# Problem Set: A Three-Helix Minibinder on a PEP-Utilising Enzyme Mobile Domain

## The chemical problem

The target is a bacterial PEP-utilising enzyme mobile domain-containing protein. Domains of this family typically carry a histidine that is phosphorylated during catalysis.

Target sequence: MGVAGSPGTVKGTARVILDPTDPYALEPGDILVAPLTDPSWTPLFLTAGAVVVDVGGQRSHAVIVSRELGLPCVISVTDGTKRITDGSEIEVNGSTGEVRIL

The binder is an 80-residue minibinder with three helices.

Starting design: RNRALNRRYRGMSPKDVDKLIERLYRTFADELEEDAEEQGKEDRERYIRRVRRIAKRNFRKVRRILIEYIREARREERRS

The two are predicted to dock like this:
């Protein structure tokens, strides 16, 4: 479904977040599903179990921060924020770029 | 359910959490400066102020969440 950004595999609850200013959107260990991330999103990565973004490259904010923290990250999941249902269980494989809806 | 998060933060003290947040804040500051250059001079300061305010608030909240999460994980380890 996407491109590998940062290695690792995690199953968890998808949280589709469009606005980083909502402090209650992500519970610890949830999978952050976003259209893209910029520096204002960095604090959410601390509690995320994995990161999935619709848009991004290997130099994007999502990849850089995910690799620094050791988070699984999948990028370039076209329309992922529309295709992945908030609250659904998903498996993120940041080593292969696969995102599976469970 | 929180196994990946437990593994990532296992054994960290509040001081260790503060060091992690400081390191991430430095990465954030570097990225913010680069991103702000794309906004042009007149909008740069407004962009930086807004993003800093959002990030400061969110870092403070996430720090509290993370410390409580680590304390809960330590209690569970002692019981087992």

The site is largely greasy. The target offers P39, P43, L46, I64, V65 and L69, with the prolines P20, P23 and P28 in loops at its edges. Polar features are scattered among them: H61, the acidic E68, and backbone groups at P20, T21, L46 and A48. A binder must therefore cover apolar surface while giving the polar groups suitable partners.

The starting design uses helix 1 near the target's L46 and A48, helix 2 across L46, H61 and E68, and helix 3 along P20 to P43. Each mutant below is compared with the reference, the best design so far. Nothing here was measured at the bench: structures and effects on binding alike are computed predictions.

## Helices 2 and 3 across the greasy face

Q: True or false: N58→Y is predicted to strengthen binding to the target.

A: False; predicted binding gets weaker, and the reference stays. In the reference, the binder's N58, on helix 3, hydrogen-bonds through its side chain to the backbone of the target's P20 and packs against P43. The model finds no reliable placement for Y58, so its new contacts are unknown. Tyrosine is much larger than asparagine and lacks its amide, which may make it a poor replacement here.

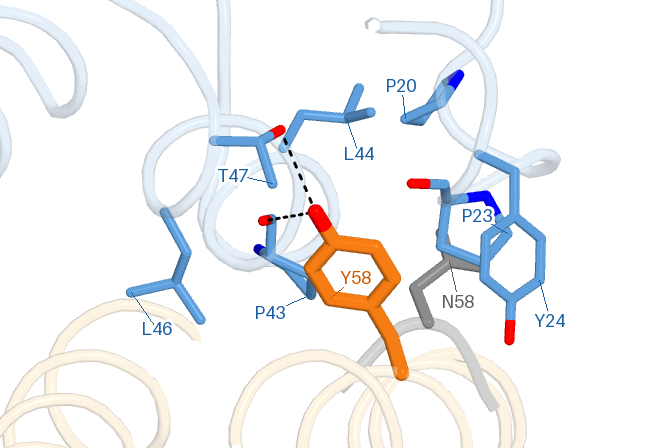
N58→Y, with the old side chain gray, the new one orange and the target's residues blue, including P20, P23 and P43. Throughout, dashed lines are the polar contacts of just the one model drawn; the text follows the consensus of the predictions, so the two can differ.

Q: Would you keep the E31→W/V62→L variant or drop it?

A: Drop it; predicted binding suffers. On helix 2, the binder's E31 hydrogen-bonds to the target's H61 and packs against it. On helix 3, V62 packs on the target's P43 and L46. Neither W31 nor L62 can be placed with any certainty. Tryptophan's bulk may be hard to fit beside H61, but the two substitutions came together and cannot be judged apart.

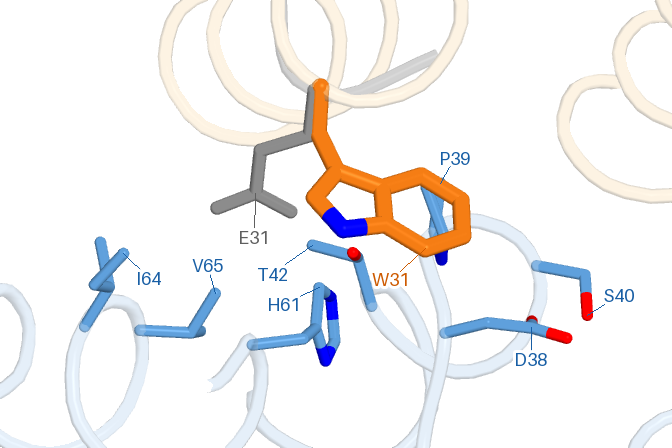
E31→W laid onto the earlier design's pose, near the target's P39, H61, I64 and V65.

Q: Is I54→F/K61→Y/L66→P harmful or helpful?

A: Neither, apparently; predicted binding stays about level and the reference is kept. All three positions lie on helix 3. I54 only grazes the target's S40, whereas F54 packs on P39 and S40. K61 packs on P23 and Y24, while Y61 keeps only P23. Position 66 makes slight contact with L46 either way. The binder also shifts: L24 gains V65 and E68 but loses L46, as does L20. These gains and losses may roughly cancel.

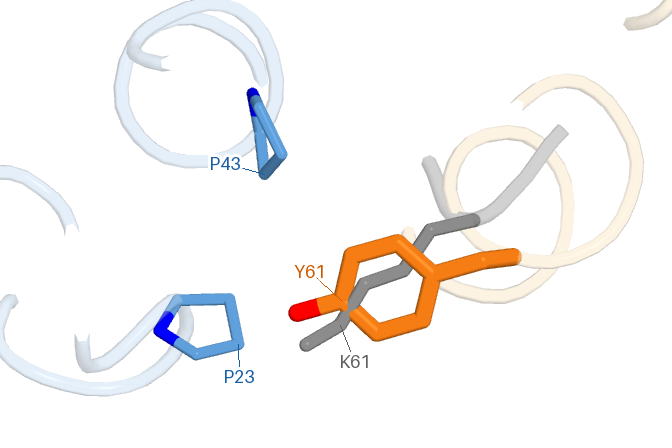
K61→Y, with the old binder laid onto the new pose, beside the target's P23 and P43.

Q: Will the target be bound less tightly after T27→M?

A: No, about equally tightly, by prediction, so the reference does not change. The binder's T27, on helix 2, has only marginal contact with the target's E68. M27 reaches further and packs on I64, V65 and E68. The longer apolar side chain suits I64 and V65, yet the added contact brings no predicted gain, and the contacts do not explain why.

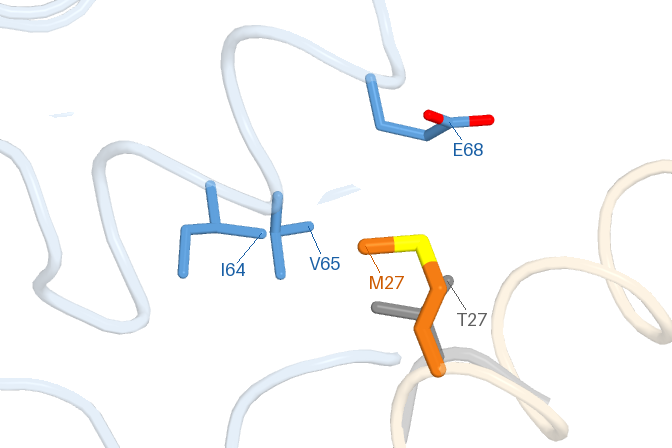
T27→M, with the target's I64, V65 and E68.

## Helix 1 beside L46 and A48

Q: Which better describes the R8→D/Y9→I/L32→E variant: a stronger binder than the reference, or a weaker one?

A: A weaker one, by prediction; the reference stands. On helix 1, the binder's R8 side chain hydrogen-bonds to the backbone of the target's A48 and packs on L71, while Y9 does the same with L46 for both its hydrogen bond and its packing. L32, on helix 2, lightly touches P39. None of the three replacements is placed dependably. Isoleucine cannot make tyrosine's side-chain hydrogen bond, which may contribute, but the shares of the three are not separable.

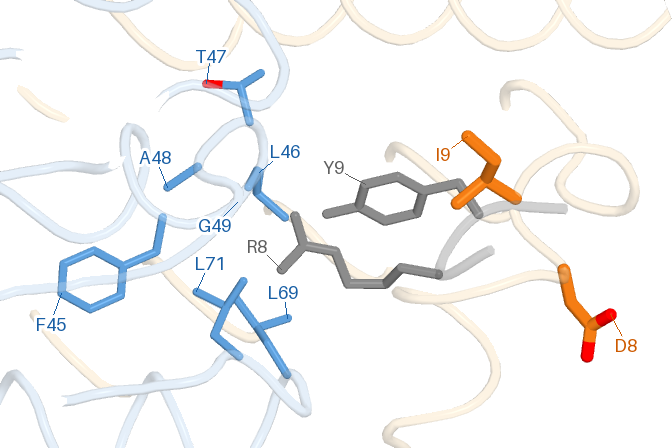
R8→D and Y9→I laid onto the earlier design's pose, near the target's L46, A48, L69 and L71.

## Position 61 and the middle of helix 2

Q: True or false: K61→L is predicted to strengthen binding to the target.

A: False; predicted binding is essentially unchanged, so the reference remains. The binder's K61 packs on the target's P23 and Y24; L61 packs on P23 and P43. The pose moves as well. L20, I21 and L24 lose their packing on L46, while L24 gains E68 and Y25 gains P39 and T42. Leucine can serve this apolar patch without lysine's charge, which may be why little is lost.

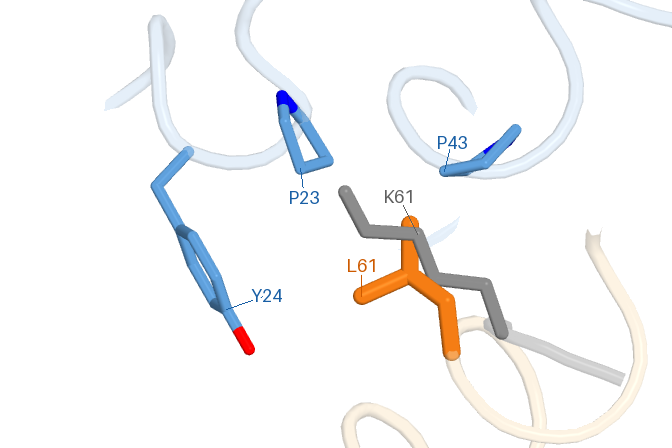
K61→L, with the old binder laid onto the new pose, near the target's P23, Y24 and P43.

Q: Would you keep the E31→L/F59→A variant or drop it?

A: Either way; predicted binding hardly shifts, and the reference is retained. E31 gives up its hydrogen bond and packing with the target's H61, and L31 packs on I64 instead. On helix 3, F59 packs on T42, P43 and L46, but A59 has no lasting contact. In the shifted pose, L20, I21 and L24 also leave L46, while L24 gains V65 and E68 and Y25 gains P39. The new apolar contacts may offset the losses.

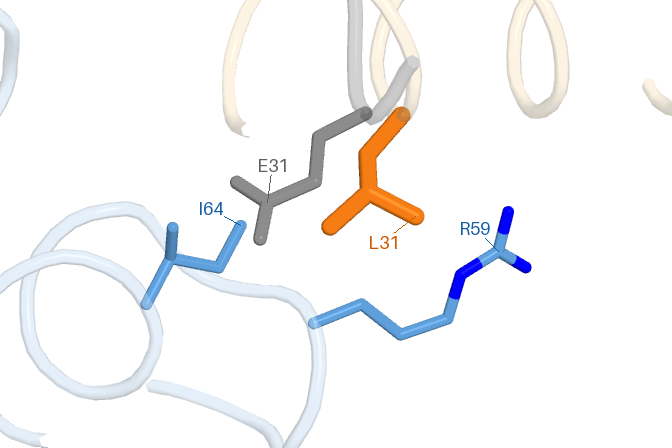
E31→L, with the old binder laid onto the new pose, near the target's R59 and I64.

Q: Is L24→F/F28→W/E31→I harmful or helpful?

A: Harmful, apparently: predicted binding falls and the reference holds. All three sit on helix 2. In the reference, L24 packs on the target's L46 and L69, F28 on P39, and E31 bonds to and packs on H61. The replacements have no trustworthy positions in the model. Two of them enlarge side chains already against the target, so crowding is a possible cause, though no single substitution can be blamed.

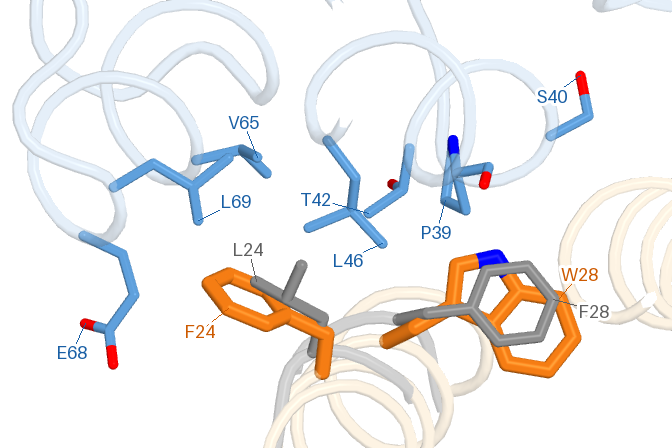
L24→F and F28→W, with target residues including P39, L46, V65 and L69.

Q: Will the target be bound less tightly after N2→H/N58→Y/I65→S?

A: Yes, less tightly, by prediction; the reference is unchanged. N2, in the binder's leading loop, skims the target's P28 and G29. N58 holds the backbone of P20 and packs on P43, and I65 packs on P28. Where the new side chains settle is unclear. Small, polar serine is a weaker apolar partner for a proline than isoleucine, and N58→Y already looked unfavorable alone, so either could contribute.

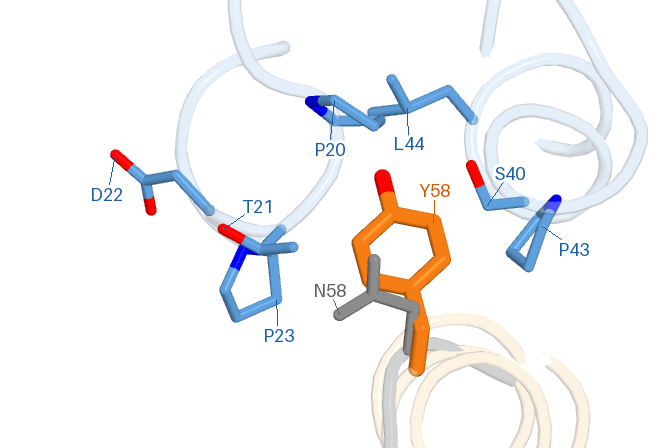
N58→Y, with target residues including P20, T21, P23 and P43.

Q: Which better describes the I21→K/E31→Y/R57→Y variant: a stronger binder than the reference, or a weaker one?

A: A weaker one, by prediction, so the reference carries on. The binder's I21 packs on the target's L46, E31 engages H61, and the R57 side chain hydrogen-bonds to the backbone of T21. The replacements cannot be located with confidence. Putting a charged lysine where isoleucine meets a leucine is a plausible cost, but it was not tested separately.

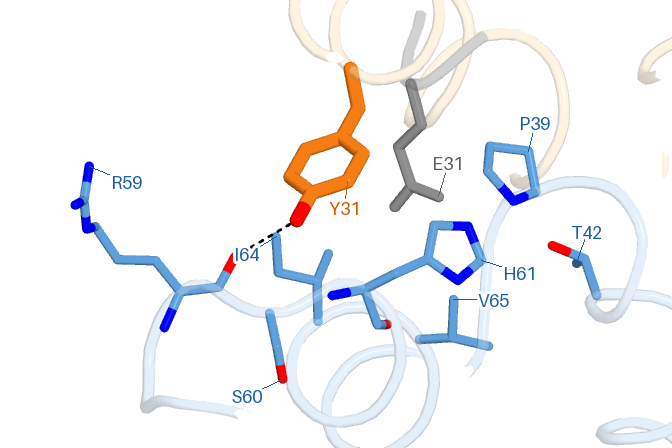
E31→Y, with target residues including P39, H61, I64 and V65.

## Helix 3 near S40 and P43

Q: True or false: A55→L is predicted to strengthen binding to the target.

A: True; predicted binding improves, and this mutant becomes the reference. The binder's A55 scarcely meets the target's P43, whereas L55 packs on both S40 and P43. Elsewhere, L24 gains T42 and F28 gains T42 and H61, while L5 loses G29 and T47. Leucine's larger apolar side chain probably covers surface that alanine is too small to reach.

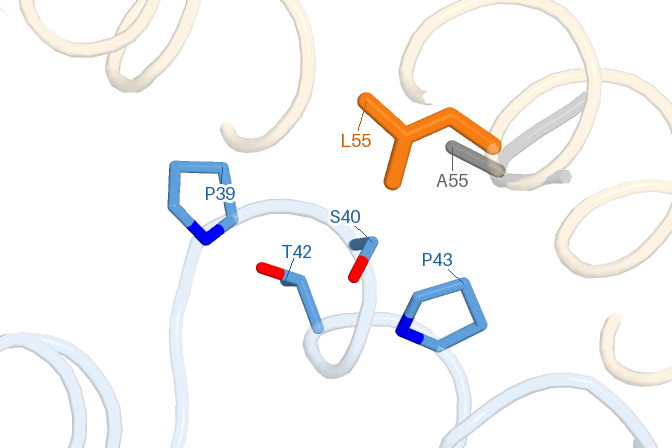
A55→L, with the target's P39, S40, T42 and P43.

## Y9 against L46

Q: Would you keep the Y9→L variant or drop it?

A: Drop it; predicted binding suffers, and the reference with L55 stays. The binder's Y9 side chain hydrogen-bonds to the backbone of the target's L46 and packs on that residue. L9 has no lasting contact. A4 gains packing on V10 and L66 on L46, evidently without making up the difference. Leucine has no hydroxyl to form the hydrogen bond, a likely part of the cost.

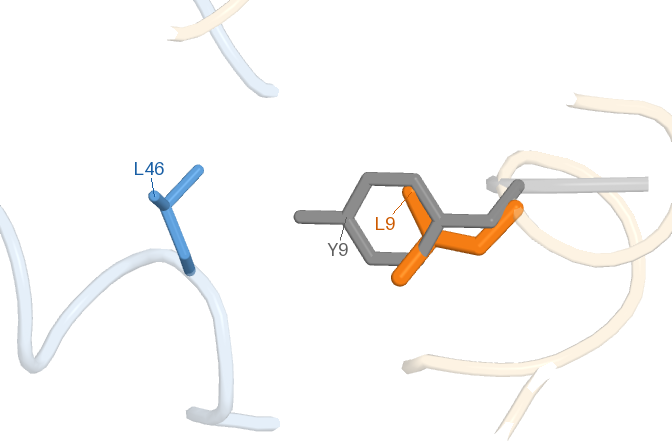
Y9→L, with the target's L46.

Q: Is Y9→F harmful or helpful?

A: Harmful, apparently: predicted binding is weaker and the reference is kept. Phenylalanine retains the aromatic ring and removes only the hydroxyl. The hydrogen bond to the backbone of the target's L46 disappears, and F9 merely brushes L46. L5 regains G29, but F28 loses I64 and I54 loses S40. With so small a chemical change, the missing hydroxyl is the likeliest cause.

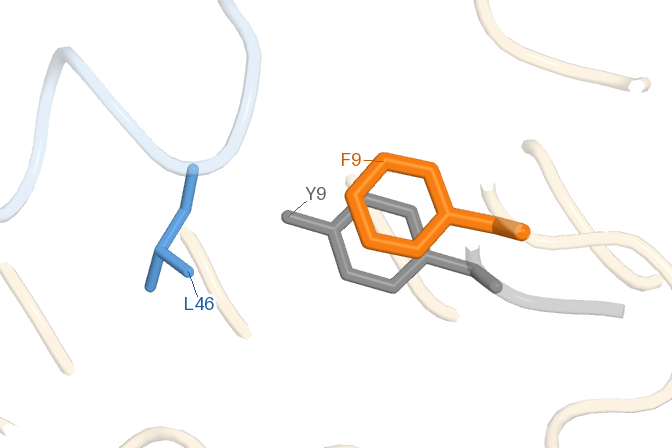
Y9→F, with the target's L46.

## Positions 27, 65 and 28

Q: Will the target be bound less tightly after T27→M/I65→M?

A: No, more tightly, by prediction, and the pair joins the reference. The binder's T27 now lacks steady contact, while M27 packs on the target's I64 and E68. I65 and M65 both pack on Y24. F28 loses T42. Methionine's longer apolar side chain at 27 may help. T27→M alone made little difference earlier, but that was before L55, so the gain cannot be assigned to either substitution.

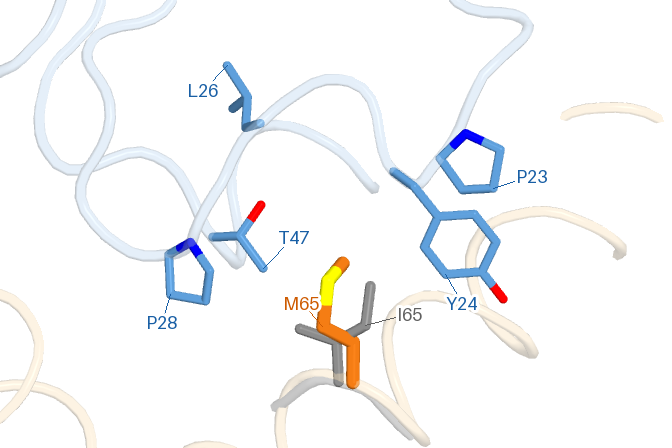
I65→M, with target residues including P23, Y24, L26 and P28.

Q: Which better describes the F28→M/Q39→M/R64→E variant: a stronger binder than the reference, or a weaker one?

A: A stronger one, by prediction; it becomes the new reference. The binder's F28 packs on the target's P39, H61 and V65, and M28 keeps all three while adding T42. Position 39 has no steady contact before or after. R64 just touches Y24, and E64 does not. E31 also gains P39. Flexible methionine may fit this mixed surface well, but the three substitutions were not separated.

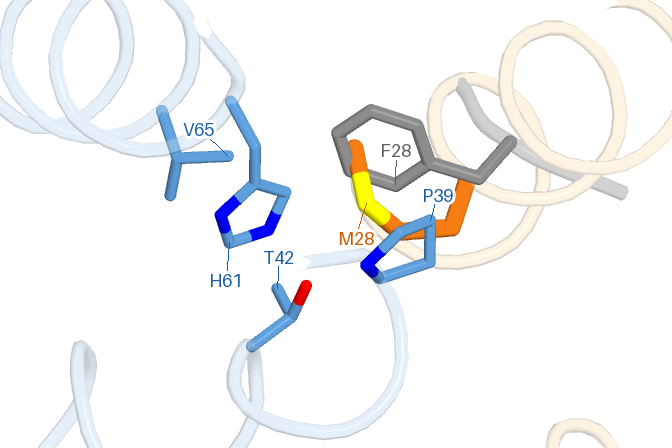
F28→M, with the target's P39, T42, H61 and V65.

## The P20–Y24 loop and the P39 edge

Q: True or false: K61→I is predicted to strengthen binding to the target.

A: False; predicted binding is essentially unchanged, and the reference stays. Both K61 and I61 pack on the target's P23 and Y24. Nearby, N58 trades its hydrogen bond to the backbone of P20 for one to the backbone of T21, and I54 gains T21. As with leucine, an uncharged side chain appears sufficient for the packing.

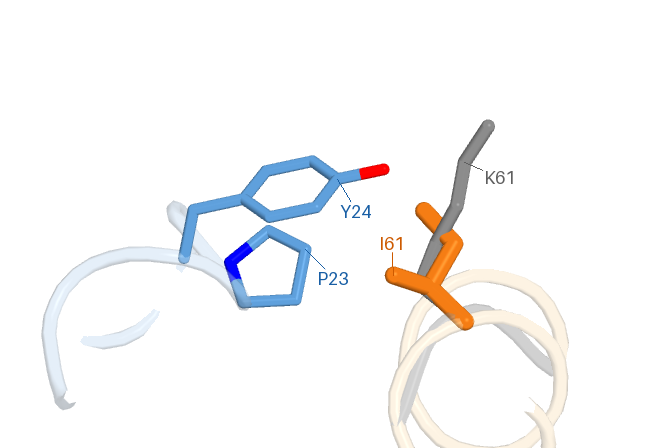
K61→I, with the target's P23 and Y24.

Q: Would you keep the D35→E/R57→M/K61→R variant or drop it?

A: Drop it; predicted binding suffers and the reference holds. E35 packs on the target's P39, which D35 barely meets, and R61 keeps K61's contacts with P23 and Y24. M57, however, loses R57's hydrogen bond to the backbone of T21 and has no steady contact. N2 gains a hydrogen bond to the backbone of P28, while M65 loses its packing there. Methionine cannot replace arginine's hydrogen bond, a probable but unisolated cause.

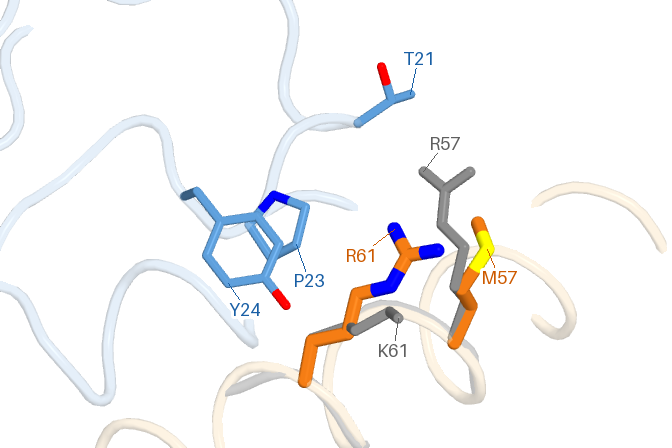
K61→R and R57→M, with the target's T21, P23 and Y24.

Q: Is D35→L harmful or helpful?

A: Neither, apparently; predicted binding is about the same, so the reference is not replaced. The binder's D35, on helix 2, only just reaches the target's P39, while L35 packs on it. Apolar leucine suits proline, but the extra contact earns no clear benefit, and nothing in the contacts says why.

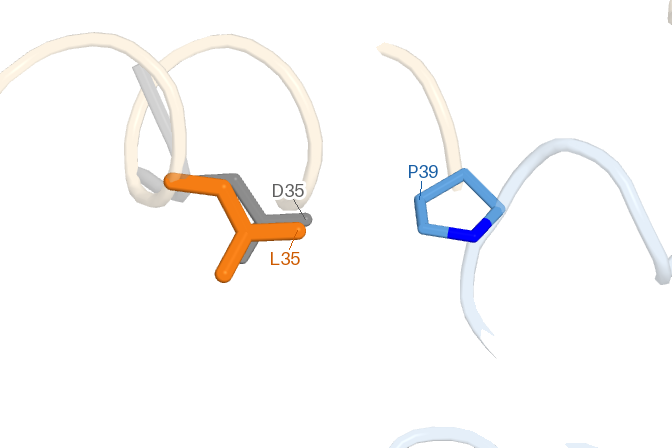
D35→L, with the target's P39.

Q: Will the target be bound less tightly after E34→L/L55→F/Y69→R?

A: Yes, far less tightly, by prediction; the reference stands. Position 34 lacks steady contact either way, and both Y69 and R69 pack on the target's P28. F55 packs on T42 and P43 but gives up L55's contact with S40. M28 loses T42, H61 and V65. The larger ring at 55 may disturb this neighboring packing, though the substitutions were made together.

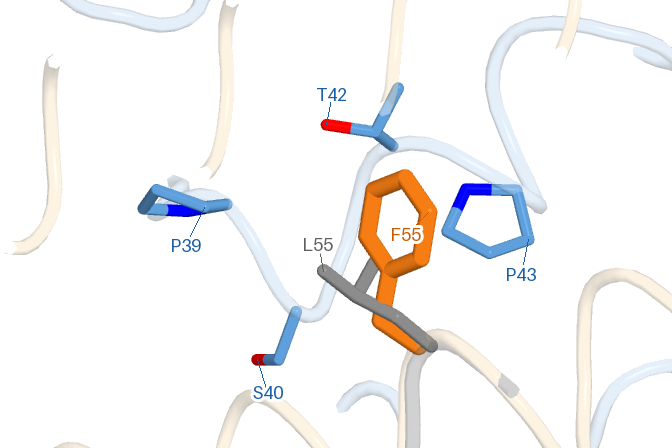
L55→F, with the target's P39, S40, T42 and P43.

## The finished design

The best design is the reference that emerged from F28→M/Q39→M/R64→E, which also carries A55→L, T27→M and I65→M. It is predicted to bind far more strongly than the starting design.

Final design: RNRALNRRYRGMSPKDVDKLIERLYRMMADELEEDAEEMGKEDRERYIRRVRRILKRNFRKVREMLIEYIREARREERRS

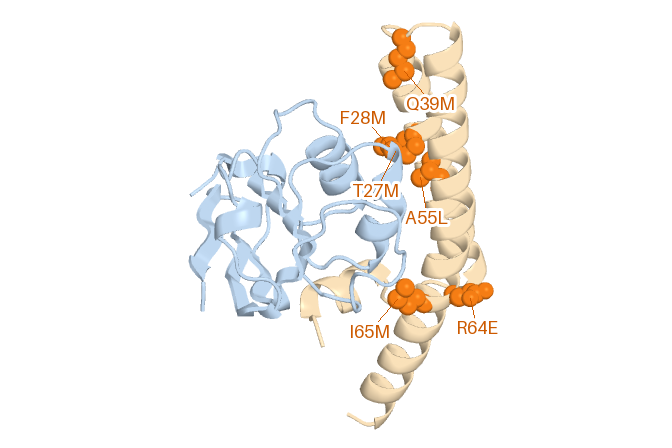
The whole final complex, target pale blue and binder pale orange, with the side chains that differ from the start as orange spheres.

## What this target wants from a binder

The predictions favor apolar side chains of the right size over the greasy face. Position 55 gives the clearest case: leucine, tested alone, improves on alanine by covering the target's S40 and P43. Phenylalanine there belongs to a much weaker mutant, so still more bulk is a risk, though not a proven fault. Methionines at 27, 28 and 65 came in with improving mutants, but their separate shares are unknown.

The predictions also favor keeping side chains that hydrogen-bond to the target's backbone. At position 9, tyrosine is preferred for its link to L46; leucine and phenylalanine each weaken predicted binding alone. At 58, asparagine suits P20 and P43 better than tyrosine. At 57, arginine's link to T21 looks worth keeping, although both replacements were tested only in company.

Other positions are more forgiving. At 61, leucine and isoleucine do about as well as lysine beside P23 and Y24, so charge seems unnecessary. At 35, leucine gains contact with P39 but no predicted advantage. E31's hydrogen bond to H61 may be dispensable, since E31→L/F59→A holds level, but tryptophan, isoleucine and tyrosine there all appeared in weaker mutants.

What to avoid, then, is losing the Y9 hydroxyl, crowding N58 and, more tentatively, placing a charge against L46 or oversized rings on helix 2. Added contact alone is no guarantee of stronger predicted binding.